# Reading the W46–D72 face of a UspA-family protein

The target is a nucleotide-binding universal stress UspA family protein from Actinokineospora. The chosen site poses a mixed chemical problem. A helix offers greasy side chains interrupted by charged ones, a neighbouring strand offers backbone groups that can hydrogen-bond, and a loop joins the two. A binder has to cover the greasy patches without leaving the polar groups unsatisfied, and has to place its own charges with care.

The binder is a 63-residue minibinder, and most of its contacts come from its first helix. Structures and outcomes alike are model predictions, not measurements, so real binding may differ.

Target sequence: MRTEHILVGFDGSTPASTALQWALSEAERRGVAVRVIWVWGGGPPWDERVRVGAVLSSVVARHPDVSVRYDDRTGAAGPALVRASEEADLLVVGKHGTGAIAALMGSTTAYCLRHARCPVVVVPGVVAAVGSPASTAGAPHRST

Starting design, the first incumbent: DFRLRNALSLLRFEIRGFREGGEPEKGEEVLSAFREIYARSGESFPEFEEALEEFERLIEEMR

Predicted complex (target, then binder):
């Protein structure tokens, strides 16, 4: 029980970033760590990875009291997340995947809901207006 | 405080991505950002220094 952590699946999309922000806030409240699994087996386009890395660094820096570890895994994202969930206290995923072709992360989310070994939180792609993304209810503002 | 440990984890992730398809100019941008993070910390963290040196060598090898 002393090595408690929240597991987050991450593909660099806006829904995944919202899920990560939620997970970091929750981990801070619980006093637990966060483990991020990147789901790109063959490596993402470098331009996308640089942009995503900058956003991630900024978000994580707001939570200096939360220990964050990044795992990069090869192979299918769903099975990797399910396997990792055996040792996690909570799995946090976004509702949708990347961009206009959201099926990748949507499939992964469905797989995790069927097979995960810990509770799963699905964070909608609704952008929180201010502060913590604790609520996914509709906000008056989006994307800022 | 986990700031440098968290940054190191992300730096290692970026180095792996660079090996898989990075370009030297973009690698230099990432390297500079992490050097700035480290310099501003004012701390001594040999593992971070080793990662920065590894990335620098990797970028030079790909020119």

On the target, W46 to V60 form the helical part of the site, H63 to S67 the loop, and W38 and V68 to D72 the strands.

## The target's loop and the start of helix 1

It is F2H that is being evaluated, and the resulting binder is predicted to be about as tight as the incumbent, which stays in place. Binder residue 2 sits in the loop before helix 1. F2 shares a backbone-to-backbone hydrogen bond with target P64 and lies against D65, V66 and S67. H2 keeps all of this. Histidine is also a flat aromatic, which probably lets it fill the same space.

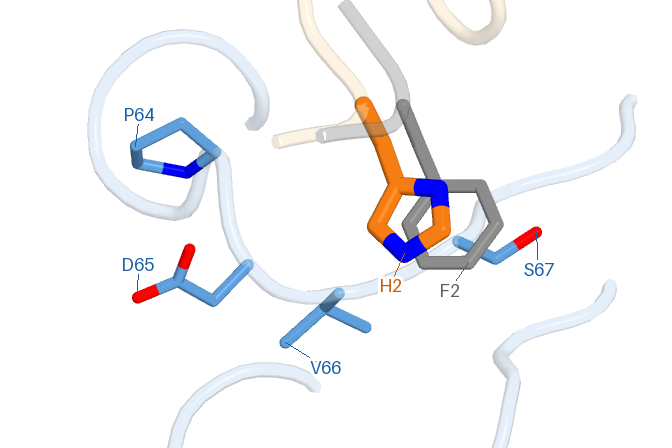
F2H beside target residues P64, D65, V66 and S67, with the old side chain in gray, the new one in orange and the target in blue. Throughout, dashed lines are the polar contacts of just the one model drawn; the text follows the consensus of the predictions, so the two can differ.

The L10A variant shows much reduced predicted binding to the target, and the incumbent stands. In helix 1, L10 nestles against target L56, S57 and Y70. With A10 the model gives no pose reliable enough to read contacts from. The likely cost is greasy surface, since alanine has far less of it to offer L56 and Y70.

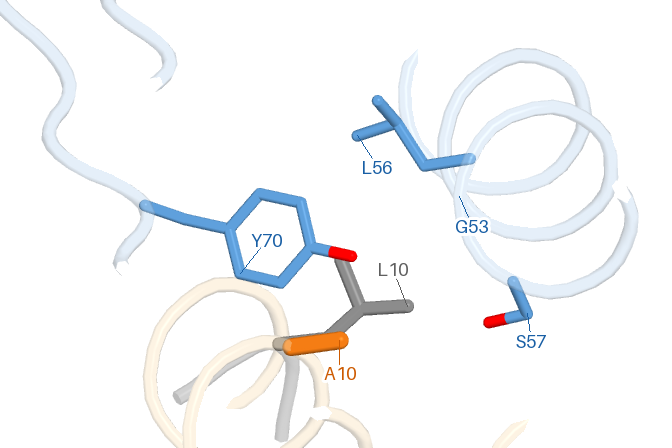
L10A beside target residues G53, L56, S57 and Y70.

S9N: a far better binder, by prediction, and the new incumbent. S9, in helix 1, touches only target Y70. N9 keeps that contact and adds a side-chain hydrogen bond to the backbone of V68. Asparagine's longer polar side chain plausibly reaches a strand group that serine did not. Elsewhere, L10 gains contact with G53, while binder K26 loses its salt bridge with D47.

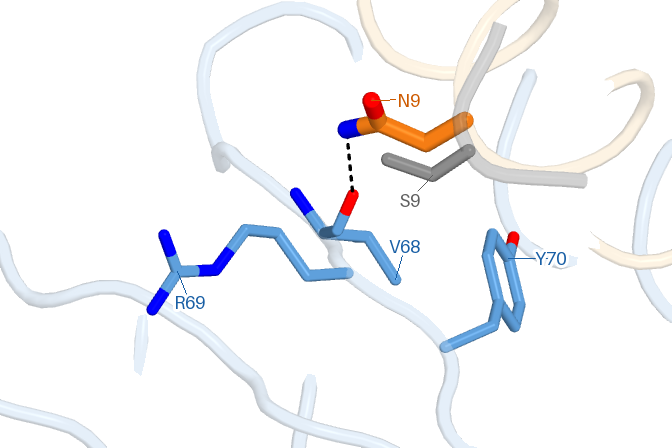
S9N beside target residues V68, R69 and Y70.

## The middle of helix 1, over the target's helix

In the E14Y variant, the interaction with the target is predicted to be strengthened, and the edit joins S9N in the incumbent. E14 only grazes target W46, R49, V50 and G53. Y14 rests firmly on all four, and its side chain hydrogen-bonds to the backbone of V50 and A54. Tyrosine probably suits this mixed patch because it brings both an aromatic ring and a polar hydroxyl. The K26 salt bridge with D47 also returns, so the gain may not belong to residue 14's contacts alone.

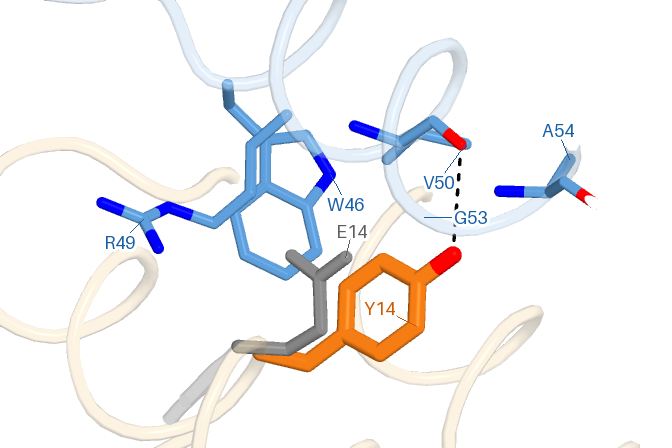
E14Y beside target residues W46, R49, V50, G53 and A54.

It is F13M that is being evaluated, and the resulting binder is expected to be about as tight as the incumbent, which is kept. F13 faces the strand side of the site, touching target W38, R49 and Y70, with a hydrogen bond from its own backbone to R49. M13 keeps W38 and Y70 and picks up D72, but loses both contacts with R49. Methionine is also large and greasy, which may be enough to offset that loss.

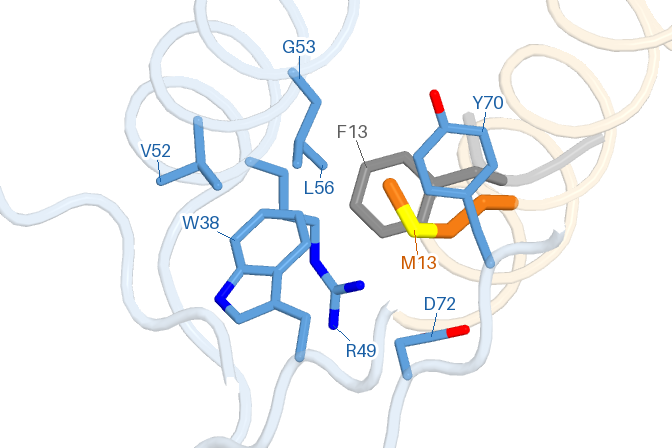
F13M beside target residues W38, R49, V52, G53, L56, Y70 and D72.

## Back to the target's loop and strand

The F2S variant shows much reduced predicted binding to the target, so F2 stays. S2 retains the backbone hydrogen bond with P64 but no longer covers D65, V66 and S67, and neighbouring D1 leaves P64. Serine is small and polar, so the missing bulk is the probable cause. The backbone bond does not seem to be enough without it.

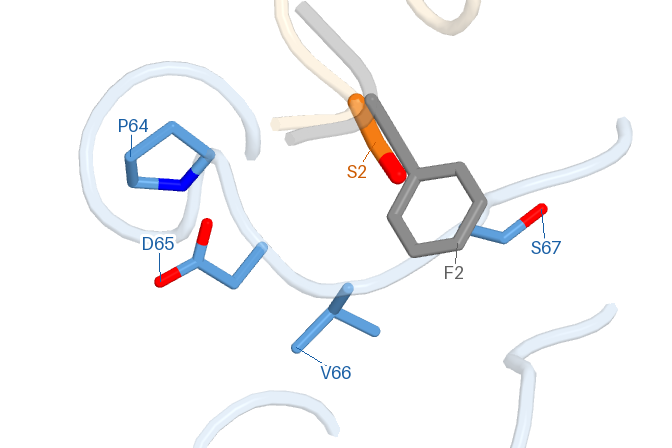
F2S beside target residues P64, D65, V66 and S67.

N9I: a far worse binder, by prediction, and the incumbent keeps N9. I9 still touches Y70, but the hydrogen bond to the backbone of V68 is gone, as isoleucine's side chain cannot form one. That is the likeliest reason, though other contacts shift too: D1 moves from P64 to sit near D65, a like charge, and R16 gives up its hydrogen bond to the backbone of Y70 and ends up near R49, also a like charge.

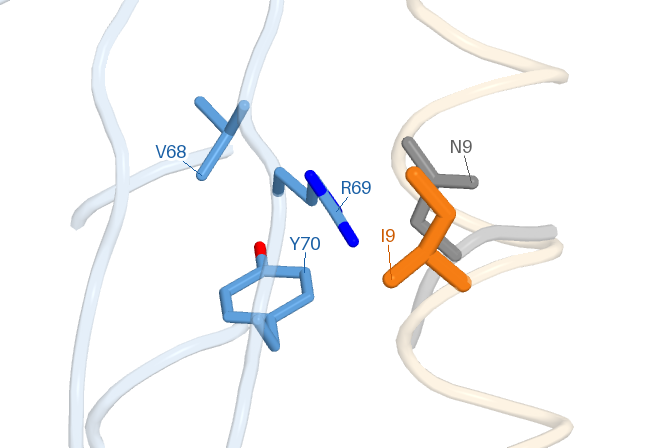
N9I beside target residues V68, R69 and Y70.

In the F2L variant, the interaction with the target is predicted to be greatly weakened, and the incumbent is unchanged. L2 does cover D65, V66 and S67, but the backbone hydrogen bond with P64 disappears. D1 also leaves P64, and N6 leaves V60. Leucine is greasy but not flat, so an aromatic shape may matter here as well as bulk.

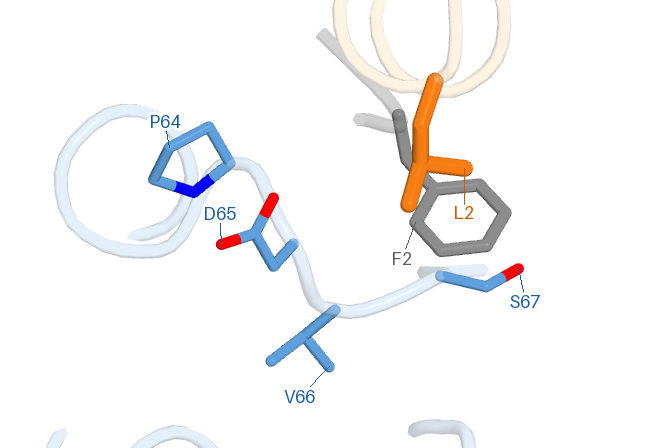
F2L beside target residues P64, D65, V66 and S67.

It is N6F that is being evaluated, and the resulting binder is predicted to be far looser than the incumbent, which stands. N6, near the start of helix 1, lies on target V60 and V68, and its side chain hydrogen-bonds to the backbone of V66 and V68. F6 reaches more greasy surface, touching L56, S57, V60, V68 and Y70, yet it cannot replace those hydrogen bonds. Their loss probably outweighs the added contact. The neighbouring loop is disturbed as well: F2 loses its backbone bond with P64.

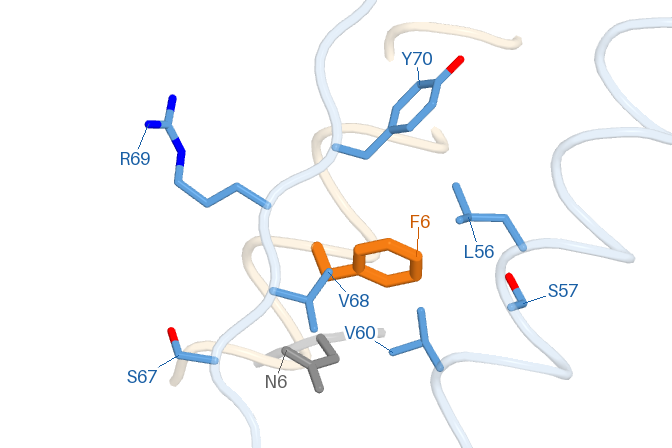
N6F beside target residues L56, S57, V60, S67, V68, R69 and Y70.

The N6V variant shows much reduced predicted binding to the target, and N6 remains in the incumbent. There is no reliable pose for V6, so its contacts cannot be read. Valine, like phenylalanine, has no side-chain group to hydrogen-bond with the backbone of V66 and V68, which is a plausible common cause.

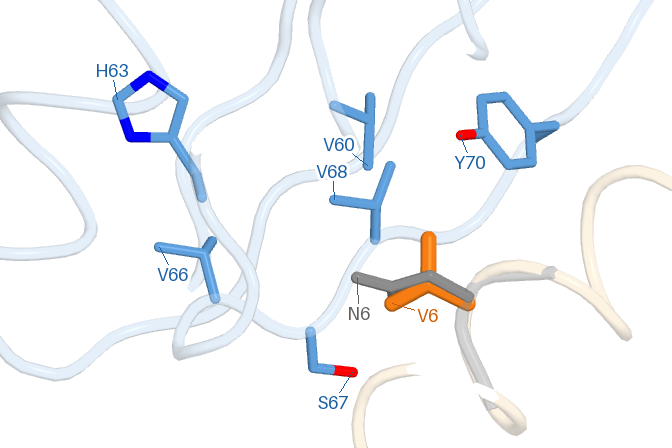
N6V, laid onto the earlier design's pose, beside target residues V60, H63, V66, S67, V68 and Y70.

## Around W46 and along helix 1

F18L: no real change in binding, by prediction, and the incumbent is kept. F18 lies further along helix 1, against target W46, and L18 occupies the same place. Either greasy side chain seems able to cover the tryptophan. The level result comes even though K26 loses W46 and D47, and V30 loses W46, which hints that those helix 2 contacts carry little weight here.

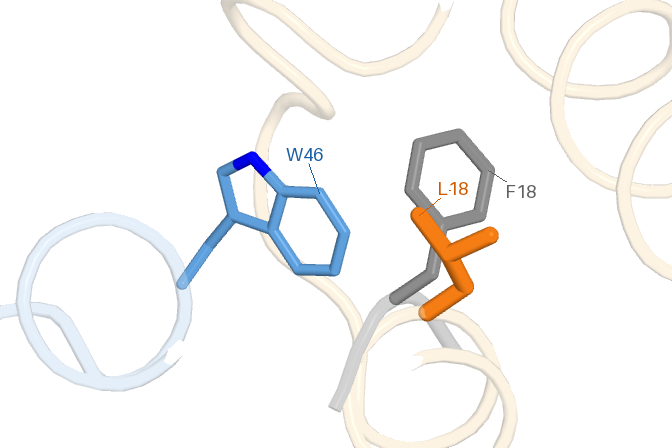
F18L beside target residue W46.

In the F13Y variant, the interaction with the target is predicted to be weakened, so F13 stays. Y13 keeps every contact F13 makes, including the backbone hydrogen bond to R49, and adds D72. Nothing at this position explains the decline. Further off, D1 swaps P64 for a spot near the like-charged D65, and V30 leaves W46, but whether either matters is unclear.

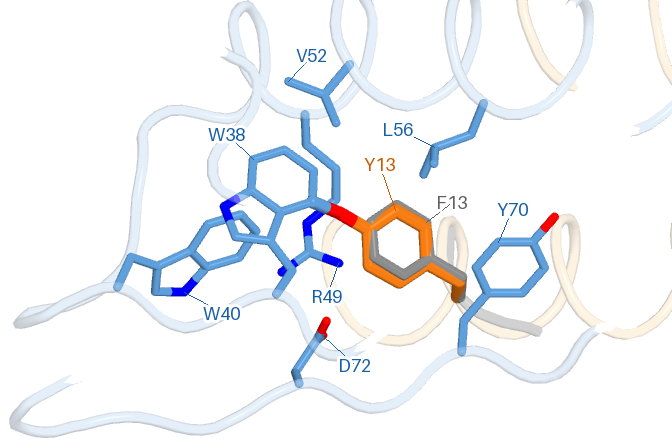
F13Y beside target residues W38, W40, R49, V52, L56, Y70 and D72.

It is F2R that is being evaluated, and the resulting binder is modelled as far looser than the incumbent, which holds. R2 still lies along D65, V66 and S67, but the backbone hydrogen bond with P64 is lost, as is D1's contact there. Arginine's long, charged chain has the reach but not the flat, greasy ring, which probably makes it a poor substitute.

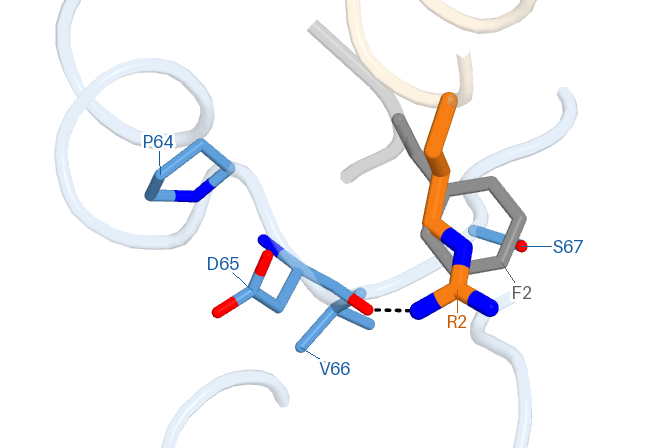
F2R beside target residues P64, D65, V66 and S67.

The G17E variant shows essentially unchanged predicted binding to the target, and the incumbent is retained. G17, in helix 1, barely meets W46 and R49. E17 rests on W46 and forms a salt bridge with R49, but it also sits near D72, a like charge. Meanwhile Y14 trades its hydrogen bonds to the backbone of V50 and A54 for one to the backbone of R49. The new attraction is probably offset by these costs.

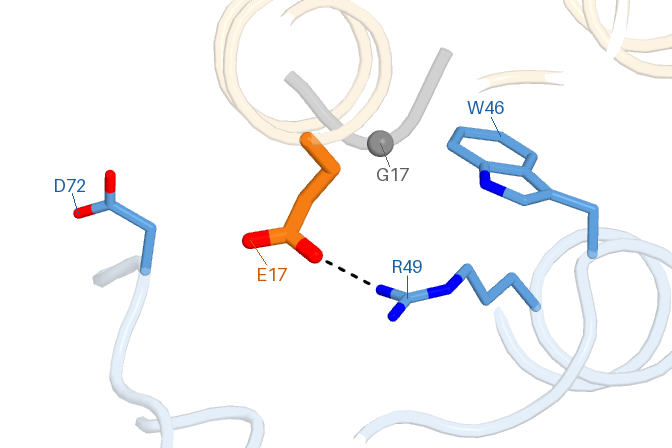
G17E beside target residues W46, R49 and D72.

L10K: a worse binder, by prediction, and L10 is kept. K10 still touches S57 and Y70 and gains a hydrogen bond to S57, but it loses L56. Placing a charged side chain in a greasy spot is the likely penalty, and one new polar contact does not appear to cover it.

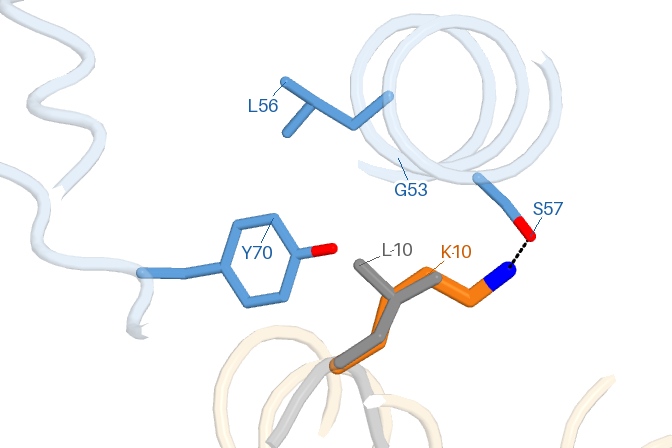
L10K beside target residues G53, L56, S57 and Y70.

## The loop after helix 1, facing D47

In the E23K variant, the interaction with the target is predicted to be strengthened, and the edit is carried forward with S9N and E14Y. E23, in the loop after helix 1, has no lasting contact with the target. K23 lies on W46 and forms a salt bridge with D47. Reversing the charge probably helps because the nearby target residue is acidic. The gain comes despite V30 leaving W46 and R16 sitting near the like-charged R49.

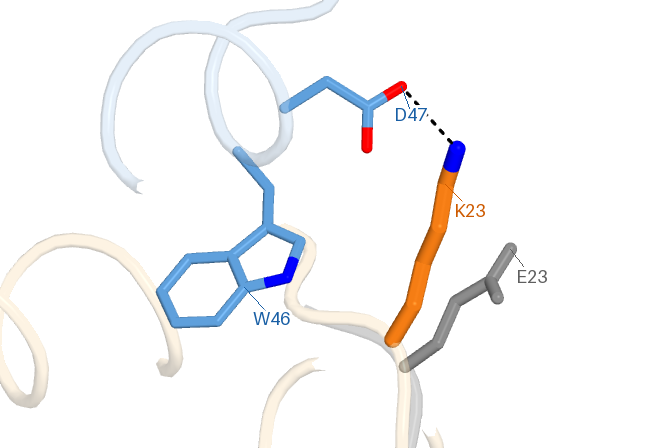
E23K beside target residues W46 and D47.

## Helix 1 again, and the binder's far helix

It is Y14W that is being evaluated, and the resulting binder is predicted to be far looser than the incumbent, which keeps Y14. W14 covers W46, R49, V50 and G53, but both side-chain hydrogen bonds, to the backbone of V50 and A54, are gone. Their loss is the likeliest reason, although K23 also leaves W46 and D1 leaves P64.

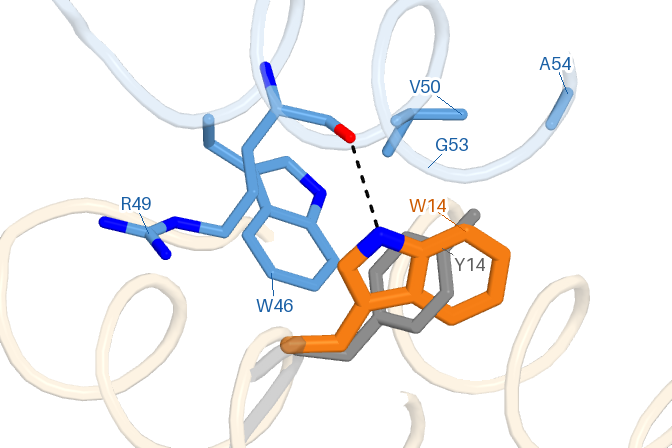
Y14W beside target residues W46, R49, V50, G53 and A54.

The F55M variant shows reduced predicted binding to the target, and the incumbent stands. Residue 55 is in helix 3 and only skims W46, with either side chain. V30 even regains W46. The contacts do not explain the drop.

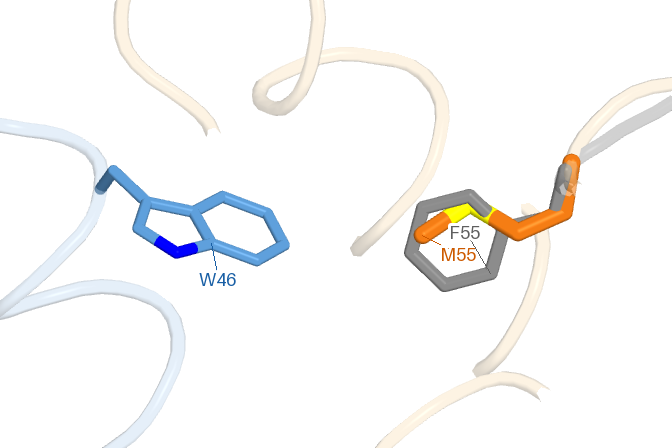
F55M beside target residue W46.

The overall best is therefore the starting design carrying S9N, E14Y and E23K, and it is predicted to bind far better than the start.

Final design: DFRLRNALNLLRFYIRGFREGGKPEKGEEVLSAFREIYARSGESFPEFEEALEEFERLIEEMR

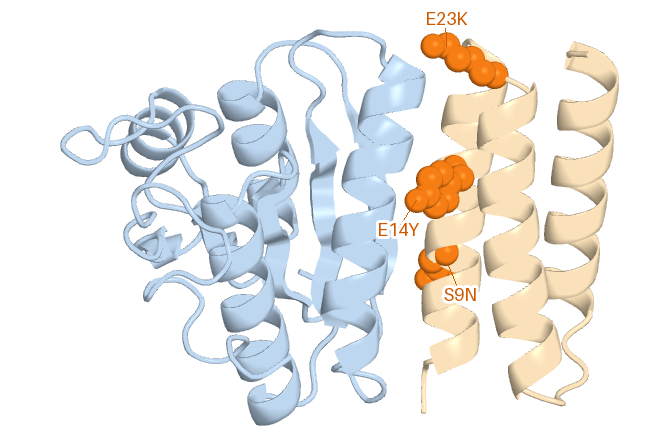
The whole final complex, with the target in pale blue, the binder in pale orange and the side chains that differ from the start as orange spheres.

## What this target wants from a binder

The predictions favor a first helix that alternates greasy cover with precise polar contacts. Facing the target's loop, position 2 calls for a flat aromatic. Phenylalanine serves, and histidine comes out level, though only in the starting background; serine, leucine and arginine all fall far behind.

Along the strand, positions 6 and 9 favor asparagine, whose side chain can hydrogen-bond to the target's backbone at V66 and V68. Purely greasy replacements at either position are best avoided, even when they touch more surface.

Position 10 wants leucine against L56 and Y70, not a trimmed or charged side chain. Position 13 accepts phenylalanine or methionine, while tyrosine scores lower for no visible reason. Position 14 favors tyrosine, which combines ring contact with hydrogen bonds to the backbone of V50 and A54; tryptophan's extra size does not compensate for losing them.

Around W46, position 18 takes phenylalanine or leucine, and position 17 gains nothing clear from glutamate. Position 23 favors lysine, which can pair with D47. Position 55 is best left as phenylalanine, though the reason remains open.